Interviewer: A glutamate stands out on this target, a charged side chain on a helix beside leucines and methionines. The target is an RNA-binding protein from Bacteroidota, or possibly one domain of it, and the binder is a nanobody.

Target: MDNRGNNQTTLKEALKAMLEHYKLKGKLNQSRIRHQWEEMMGPSIANYTRDIKLYQGKLFIIIDSAPLRQELSYGKEKIKRLLNEQLGEEAIQEVIIR

Starting nanobody: QVQLQESGGGLVQAGGSLRLSCAASGSIYIIYSMGWYRQAPGKEREFVAGINFLGRIKYADSVKGRFTISRDNAKNTVYLQMNSLKPEDTAVYYCAVARGFQPPALLRNPESFDYWGQGTQVTVSS

A model of the two together, with the target as the first chain:
């Protein structure tokens, strides 16, 4: 019996597995960033941080303090650089403080 | 554990200059803020200067224009350049480190700081 259909299914399954791997890696990086945030910024900043989301290279940091948002915005590039160093990869292309 | 060692204190005549250093060792934070405080005999410890993680600086009004704070991240060291010294500047000067980012207003609050040095004496004679 010819296994031609089996070869096509195997390639599709391999591609799907690769795509799921990158999806999971993005979620893992987001989790790692959340764990690193308190250590990096200290408990005061962590207490004002409502949420952290990583989506398509954009890191959204939701801050419950307008003065703190302003202060953190001055340091967005330093924050990006330090977090990417901790991750060991360029997972973050832009930091957005909201 | 962070250990802080101040140096550079001493006796100087009014109008002179001194440079204080504070070297941090041990389990250094990735992100930290640093400050200088002083205490004269019979007085409360008072804020002198502070610098946060993002490079924002605050000075006590009494030292603005005369003192300059700076840091060397490669050496984990903070400096206080003290010019135009007055007898009123006579005190024990303490280095302090706070874990993480401190908004500039919190640099003036000693309770924001986690580690303190032993202090170095600065004496300014008339």
């Amino acid at each position: 019996m010819d296994n031609r259909g089996n070869n096509q299914t195997t390639l599709k399954e391999a591609l799907k597995a690769m795509l799921e791997h990158y999806k999971l890696k993005g979620k893992l990086n987001q989790s790692r960033i959340r764990h690193q945030w308190e250590e990096m910024m200290g408990p005061s900043i962590a207490n004002y941080t409502r949420d952290i989301k990583l989506y398509q290279g954009k890191l959204f940091i939701i801050i419950d303090s307008a003065p703190l948002r302003q202060e953190l915005s001055y340091g967005k590039e330093k924050i990006k650089r330090l977090l990417n160093e901790q991750l060991g990869e360029e997972a973050i292309q832009e930091v957005i403080i909201r | 554990q962070v250990q802080l060692q101040e140096s550079g204190g001493g006796l100087v005549q009014a109008g002179g200059s001194l440079r204080l250093s504070c070297a941090a060792s041990g389990s250094i934070y990735i992100i930290y803020s640093m400050g200088w405080y002083r205490q004269a005999p019979g007085k409360e410890r008072e804020f002198v200067a502070g610098i946060n993680f993002l490079g924002r600086i605050k000075y006590a009004d009494s030292v603005k224009g005369r003192f300059t704070i700076s840091r060397d991240n490669a050496k984990n060291t903070v400096y206080l350049q003290m010019n135009s010294l007055k007898p009123e500047d006579t005190a024990v000067y303490y280095c302090a480190v706070a874990r993480g980012f401190q908004p500039p207003a919190l640099l003036r609050n000693p309770e924001s700081f986690d580690y303190w040095g032993q202090g170095t004496q600065v004496t300014v004679s008339s």

How do they meet, numbering each chain sequentially?

Designer: That glutamate, the target's Glu71, forms a salt bridge with the binder's Arg56. The binder's Ile31, Phe53, Leu54 and Phe101 cover a largely helical patch that includes Met40, Met41, Gly75 and Leu82. All structures and binding outcomes here are computed, not measured.

Interviewer: What's the verdict on P104R in the binder's CDR3?

Designer: Neutral, with predicted binding unchanged. Pro104 rests against the target's Glu71, whereas arginine makes a backbone hydrogen bond to it. The exchange brings no clear gain, so the starting design remains the parent, the best so far.

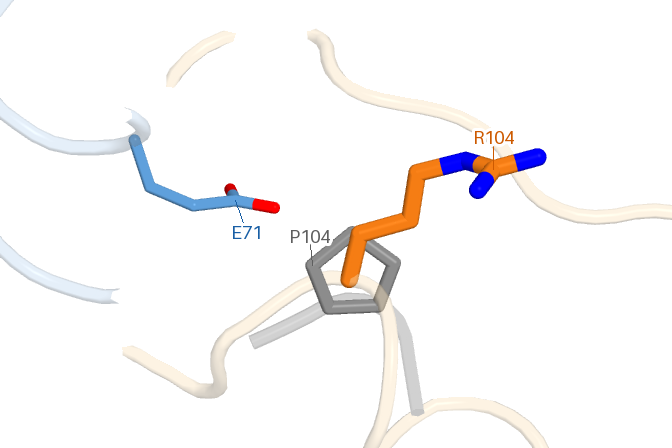
P104R beside the target's Glu71, with the old side chain gray, the new one orange and target residues blue. The close-ups each come from a single predicted structure, whose polar contacts are dashed; the text counts only contacts that most of the models share.

Interviewer: How should I30P, in CDR1, rank against the parent?

Designer: Level with it in the predictions. Ile30 only grazes the target's Leu82 and Gln86, and proline makes no lasting contact, so little seems to be at stake. The binder's Leu54 picks up the target's Lys78, but the parent stays.

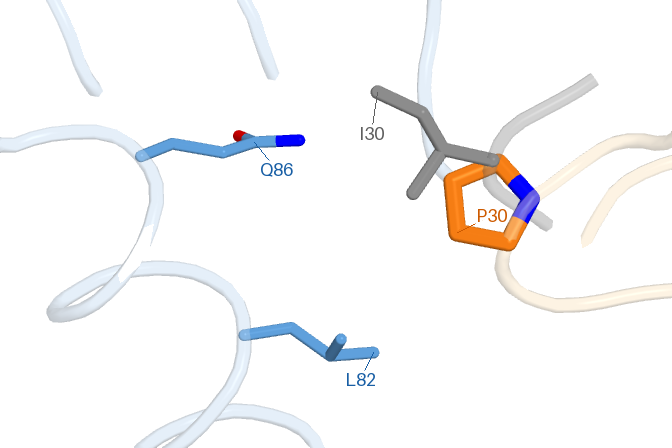
I30P with the target's Leu82 and Gln86.

Interviewer: Give me a call on F53K in CDR2: keep, cut, or indifferent?

Designer: Cut; predicted binding worsens. Phe53 lies against the target's Lys78 and Leu82, with a backbone hydrogen bond to Lys78. The variant cannot be placed reliably. It probably suffers from losing hydrophobic cover and putting one positive charge beside another.

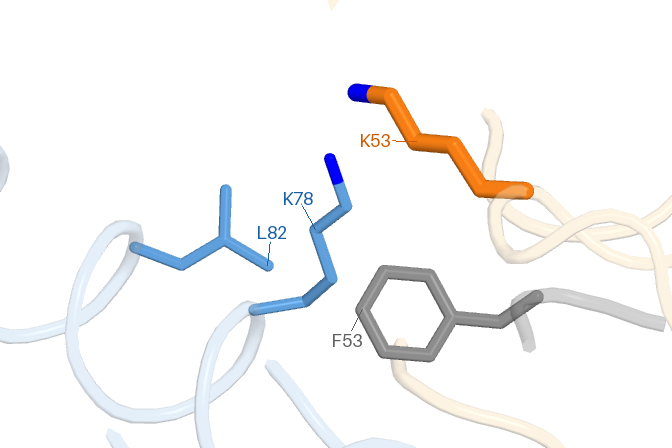
F53K with the target's Lys78 and Leu82.

Interviewer: Would you expect L54F, next door, to help the binder engage?

Designer: No, modelled engagement seems unaffected. Leu54 sits over the target's Gly75, and phenylalanine also reaches Leu72 and Ile79. Meanwhile the binder's Ile31 loses the target's Met41, which may offset the gain. Leucine stays.

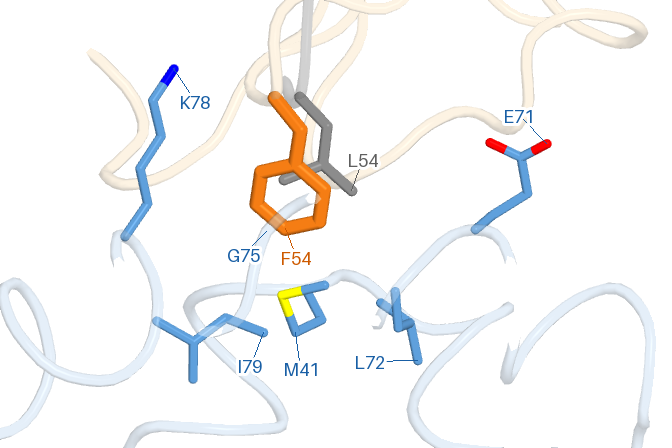
L54F with the target's Met41, Glu71, Leu72, Gly75, Lys78 and Ile79.

Interviewer: Up, down, or flat: how does R56H in CDR2 affect binding?

Designer: Down, by prediction, so it is dropped. Arg56 pairs with the target's Glu71, while the histidine variant has no dependable placement. Histidine is shorter and mostly uncharged, so it may occupy space there without supplying the salt bridge.

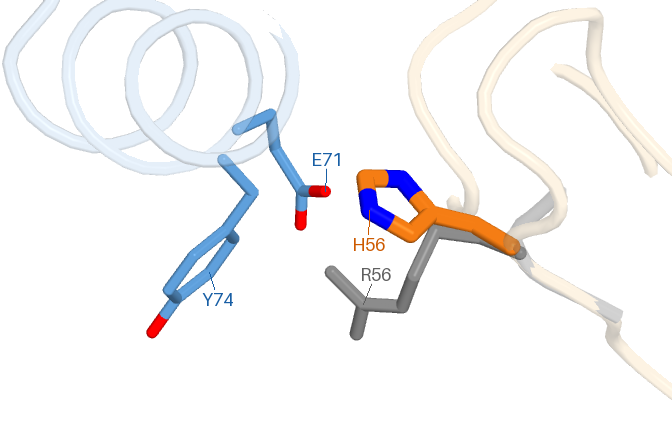
R56H with the target's Glu71 and Tyr74.

Interviewer: Does L54D make a better or a worse binder?

Designer: A worse one, as computed, and its position on the target is uncertain. Leu54 covers the target's Gly75, where the lack of a side chain leaves room for a hydrophobic group. Burying aspartate's charge there, near the target's Glu71, is probably costly.

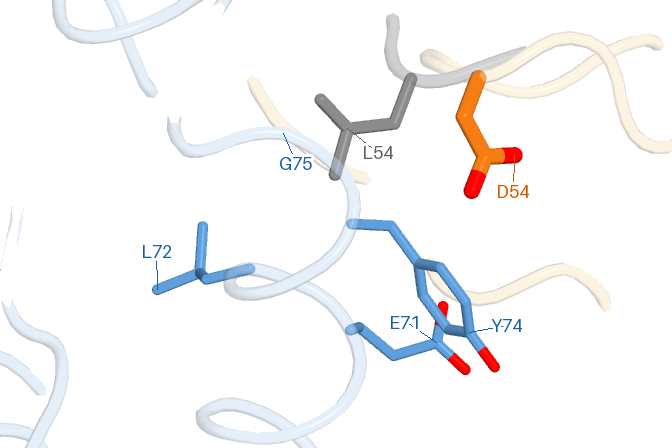
L54D with the target's Glu71, Leu72, Tyr74 and Gly75.

Interviewer: What's the verdict on G100Y in CDR3?

Designer: Favourable: predicted binding improves, and this becomes the parent. Gly100 merely brushes the target's Met40, Met41 and Gly42. Tyrosine spreads across Glu39, Met41, Gly42 and Pro43, plausibly because a flat ring suits the surface around a glycine.

The binder also shifts. Its Tyr32 meets the target's Met40, Phe101 forms a backbone-to-backbone hydrogen bond with Met40, and Pro103 reaches Ile45. Its Ile31 leaves both methionines, and Phe53 no longer leans on Lys78.

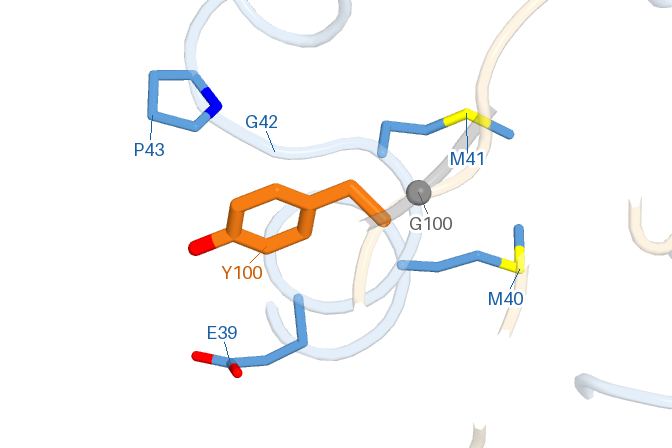
G100Y with the target's Glu39, Met40, Met41, Gly42 and Pro43.

Interviewer: Where should L54P rank against this parent?

Designer: Far below it in the predictions, with no trustworthy binding position. Leu54 now touches the target's Leu72, Gly75 and Ile79 and makes a backbone hydrogen bond to Lys78. Proline likely lacks the reach of leucine or phenylalanine, and may distort the loop too.

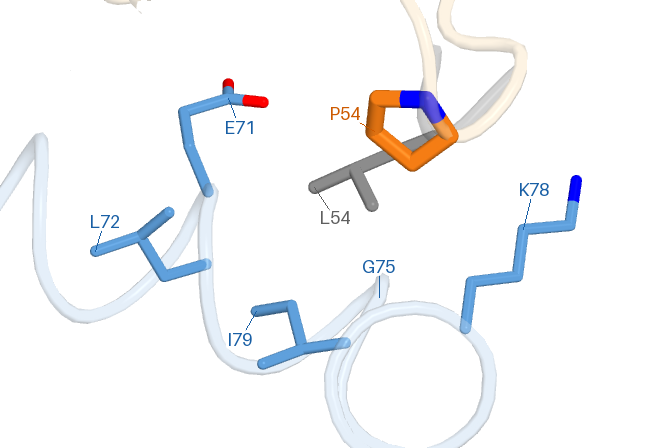
L54P laid onto the parent's pose, with the target's Glu71, Leu72, Gly75, Lys78 and Ile79.

Interviewer: Keep, cut, or indifferent on R56I?

Designer: Cut; predicted binding worsens sharply. Arg56 bridges to the target's Glu71 and lies along Tyr74, while the variant finds no convincing fit. Isoleucine cannot pair with the charge, and its branched bulk may crowd this spot.

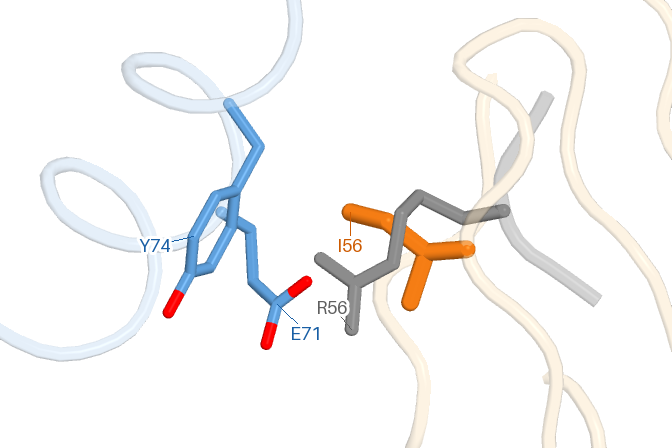
R56I with the target's Glu71 and Tyr74.

Interviewer: Would you expect Y100T to help?

Designer: No, it should hinder engagement, and the model cannot place it firmly. Threonine is probably too small to span the target's Glu39, Met41, Gly42 and Pro43 as Tyr100 does. That fits glycine's poorer showing here, and tyrosine stays.

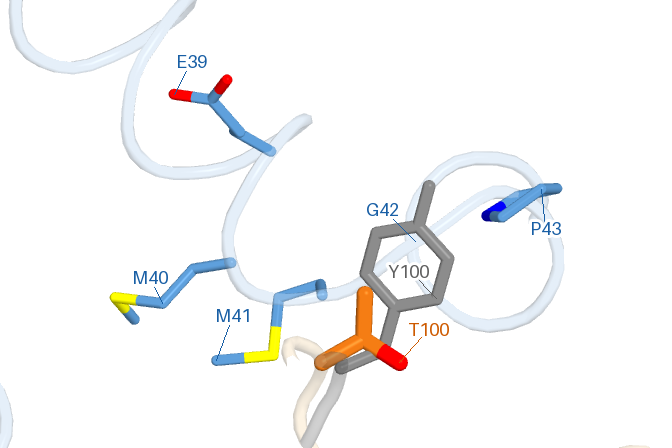
Y100T with the target's Glu39, Met40, Met41, Gly42 and Pro43.

Interviewer: Up, down, or flat for Y32H in CDR1?

Designer: Down, as modelled, so the parent stands. Tyr32 nestles against the target's Met40 and Leu82, and with histidine the arrangement becomes uncertain. A smaller, more polar ring presumably suits those hydrophobic side chains less well.

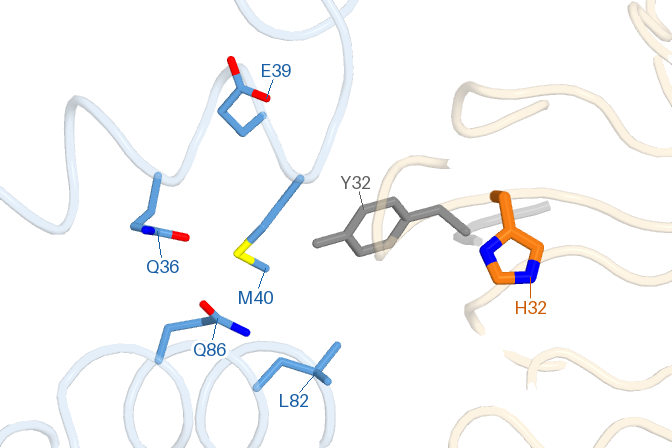
Y32H with the target's Gln36, Glu39, Met40, Leu82 and Gln86.

Interviewer: Is the binder better or worse with G55D in CDR2?

Designer: Better, by prediction, and the replacement is carried forward. Gly55 hardly reaches the target's Lys78, whereas aspartate settles against it and forms a salt bridge. The acid disfavoured at position 54 finds an opposite charge just one position along, which likely explains the gain.

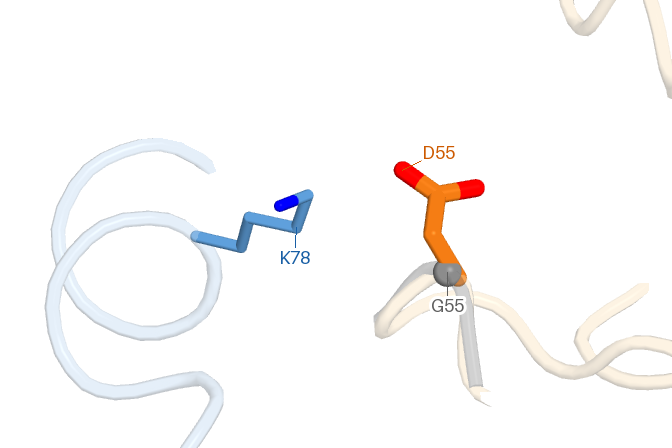
G55D with the target's Lys78.

Interviewer: What's the verdict on P104R in the present parent?

Designer: Favourable: predicted binding improves, so it is kept. Arginine again trades proline's contact with the target's Glu71 for a backbone hydrogen bond. This time the binder's Asn52 also hydrogen-bonds to Glu71, and its Arg56 and Phe101 close against that residue. The intervening replacements may make this possible, so a neutral result can depend on its background.

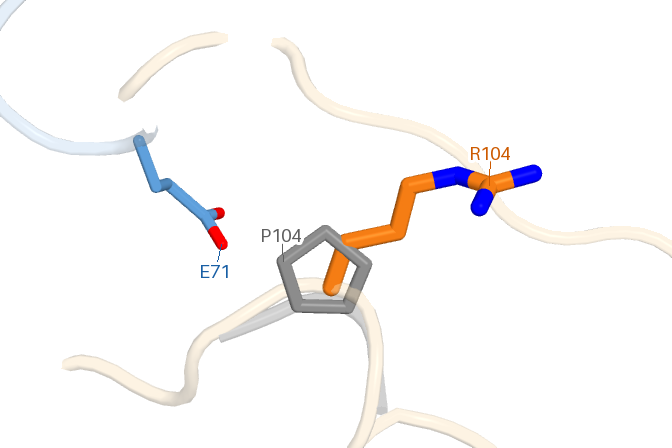
P104R with the target's Glu71.

Interviewer: How should I31Y, in CDR1, rank?

Designer: Level with the parent in predicted binding, so it is not adopted. Neither isoleucine nor tyrosine holds a contact with the target. A salt bridge appears between the binder's Arg99 and the target's Glu39, without a clear benefit.

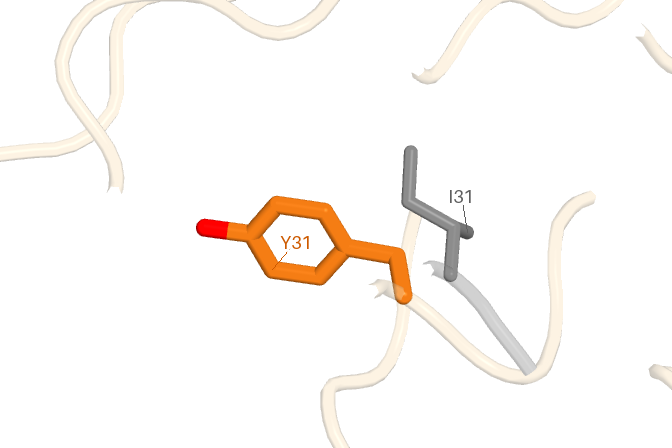
I31Y, with no target residue close enough to be drawn.

Interviewer: Your call on R56G: keep, cut, or indifferent?

Designer: Keep; predicted binding improves, giving a new parent. Arg56 gives up its salt bridge to the target's Glu71 and its contact with Tyr74, and glycine only skims Glu71. Elsewhere, the binder's Arg104 presses against Glu71, Tyr32 gains Leu82, and Arg99 pairs with Glu39.

With Asn52 and Arg104 already engaging Glu71, Arg56 may be dispensable, and glycine may leave room to settle. Histidine and isoleucine retain bulk, but they also appear in earlier parents, so size and background cannot be separated.

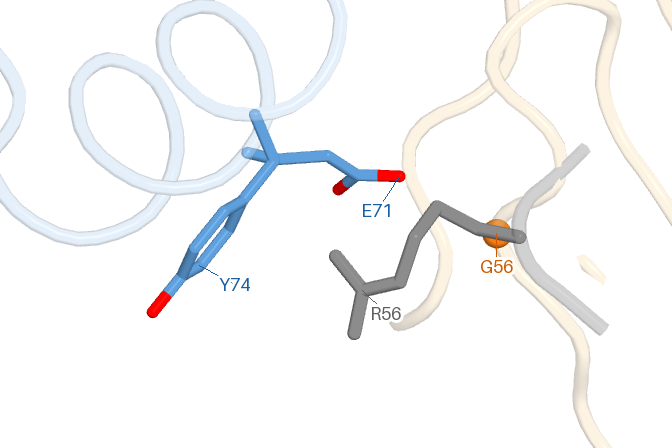
R56G with the target's Glu71 and Tyr74.

Interviewer: Would you expect I31Y to help now?

Designer: No, computed engagement again seems unaffected. Position 31 stays out of regular contact with either side chain, so the ring apparently has nothing to add. Isoleucine remains.

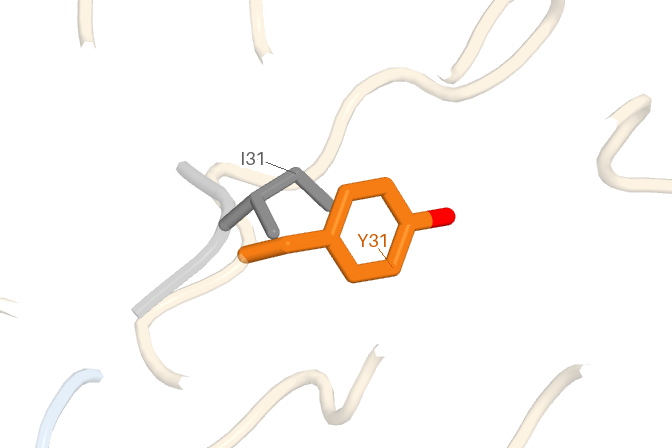
I31Y in this parent, with no target residue near enough to show.

Interviewer: Up, down, or flat for R99D in CDR3?

Designer: Down, in the predictions, so arginine stays. Arg99 forms a salt bridge with the target's Glu39, which aspartate scarcely contacts. The replacement removes an attraction and probably adds repulsion between the acids.

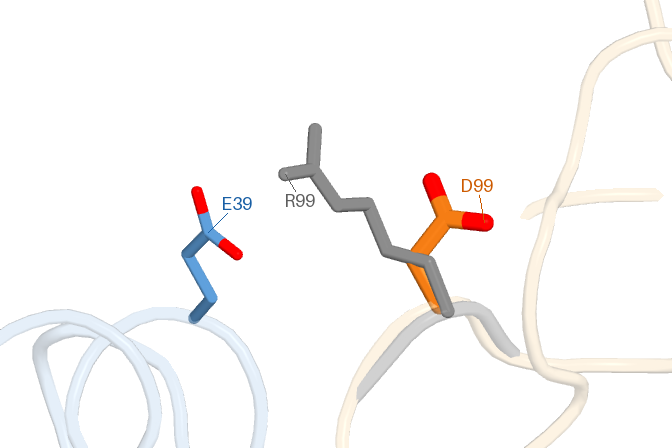
R99D with the target's Glu39.

Interviewer: Does F101R, also in CDR3, make a better or a worse binder?

Designer: A far worse one, as predicted, and it is discarded. Phe101 lies among the target's Met40, Met41, Glu71 and Leu72, bonded backbone to backbone with Met40. Arginine still touches the methionines and hydrogen-bonds to Met40's backbone, but loses Glu71 and Leu72.

The binder shifts: its Phe53, Leu54 and Pro103 meet the target's Ile45, Glu71 and Ser44 respectively, while Tyr32 loses Met40 and Leu82, and Leu54 loses Ile79. A charged group seems ill suited to this largely hydrophobic spot.

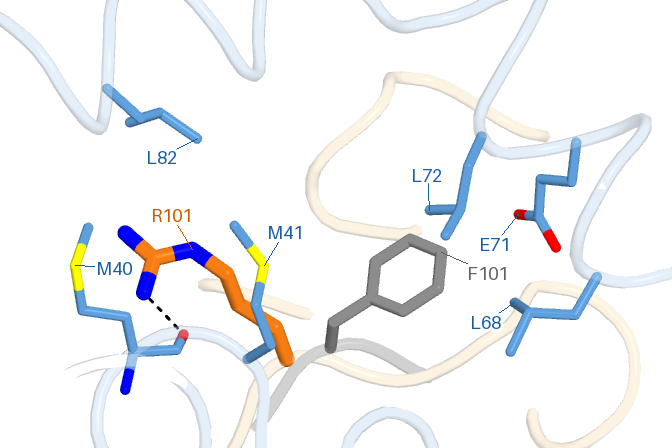
F101R with the target's Met40, Met41, Leu68, Glu71, Leu72 and Leu82.

Interviewer: Which design comes out best overall?

Designer: The one carrying G55D/R56G/G100Y/P104R. Its interface is modelled with confidence, and its predicted binding is far better than the starting design's.

Final nanobody: QVQLQESGGGLVQAGGSLRLSCAASGSIYIIYSMGWYRQAPGKEREFVAGINFLDGIKYADSVKGRFTISRDNAKNTVYLQMNSLKPEDTAVYYCAVARYFQPRALLRNPESFDYWGQGTQVTVSS

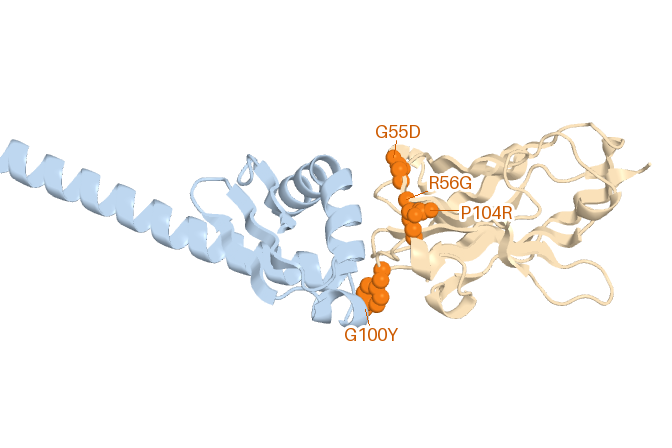
The whole final complex, with the target pale blue, the binder pale orange and side chains that differ from the start as orange spheres.

Interviewer: What does this target want from a binder?

Designer: The predictions favour a hydrophobic centre with matched polar partners around it. The binder's Tyr32, Phe53 and Phe101 set aromatic rings against the target's Met40 and its neighbours. Tyr100 covers the stretch around the target's Gly42, and Pro103 meets Ile45. Position 54 needs a sizeable hydrophobic group over the target's Gly75, such as leucine.

Around that centre, they favour the binder's Asp55 facing Lys78, Arg99 facing Glu39, and Asn52 and Arg104 engaging Glu71. With those in place, glycine is preferred at 56. Binder positions 30 and 31 seem to offer little.

They disfavour lysine at 53, aspartate at 54 or 99, arginine at 101, proline at 54, histidine at 32, histidine or isoleucine at 56, and a small side chain at 100.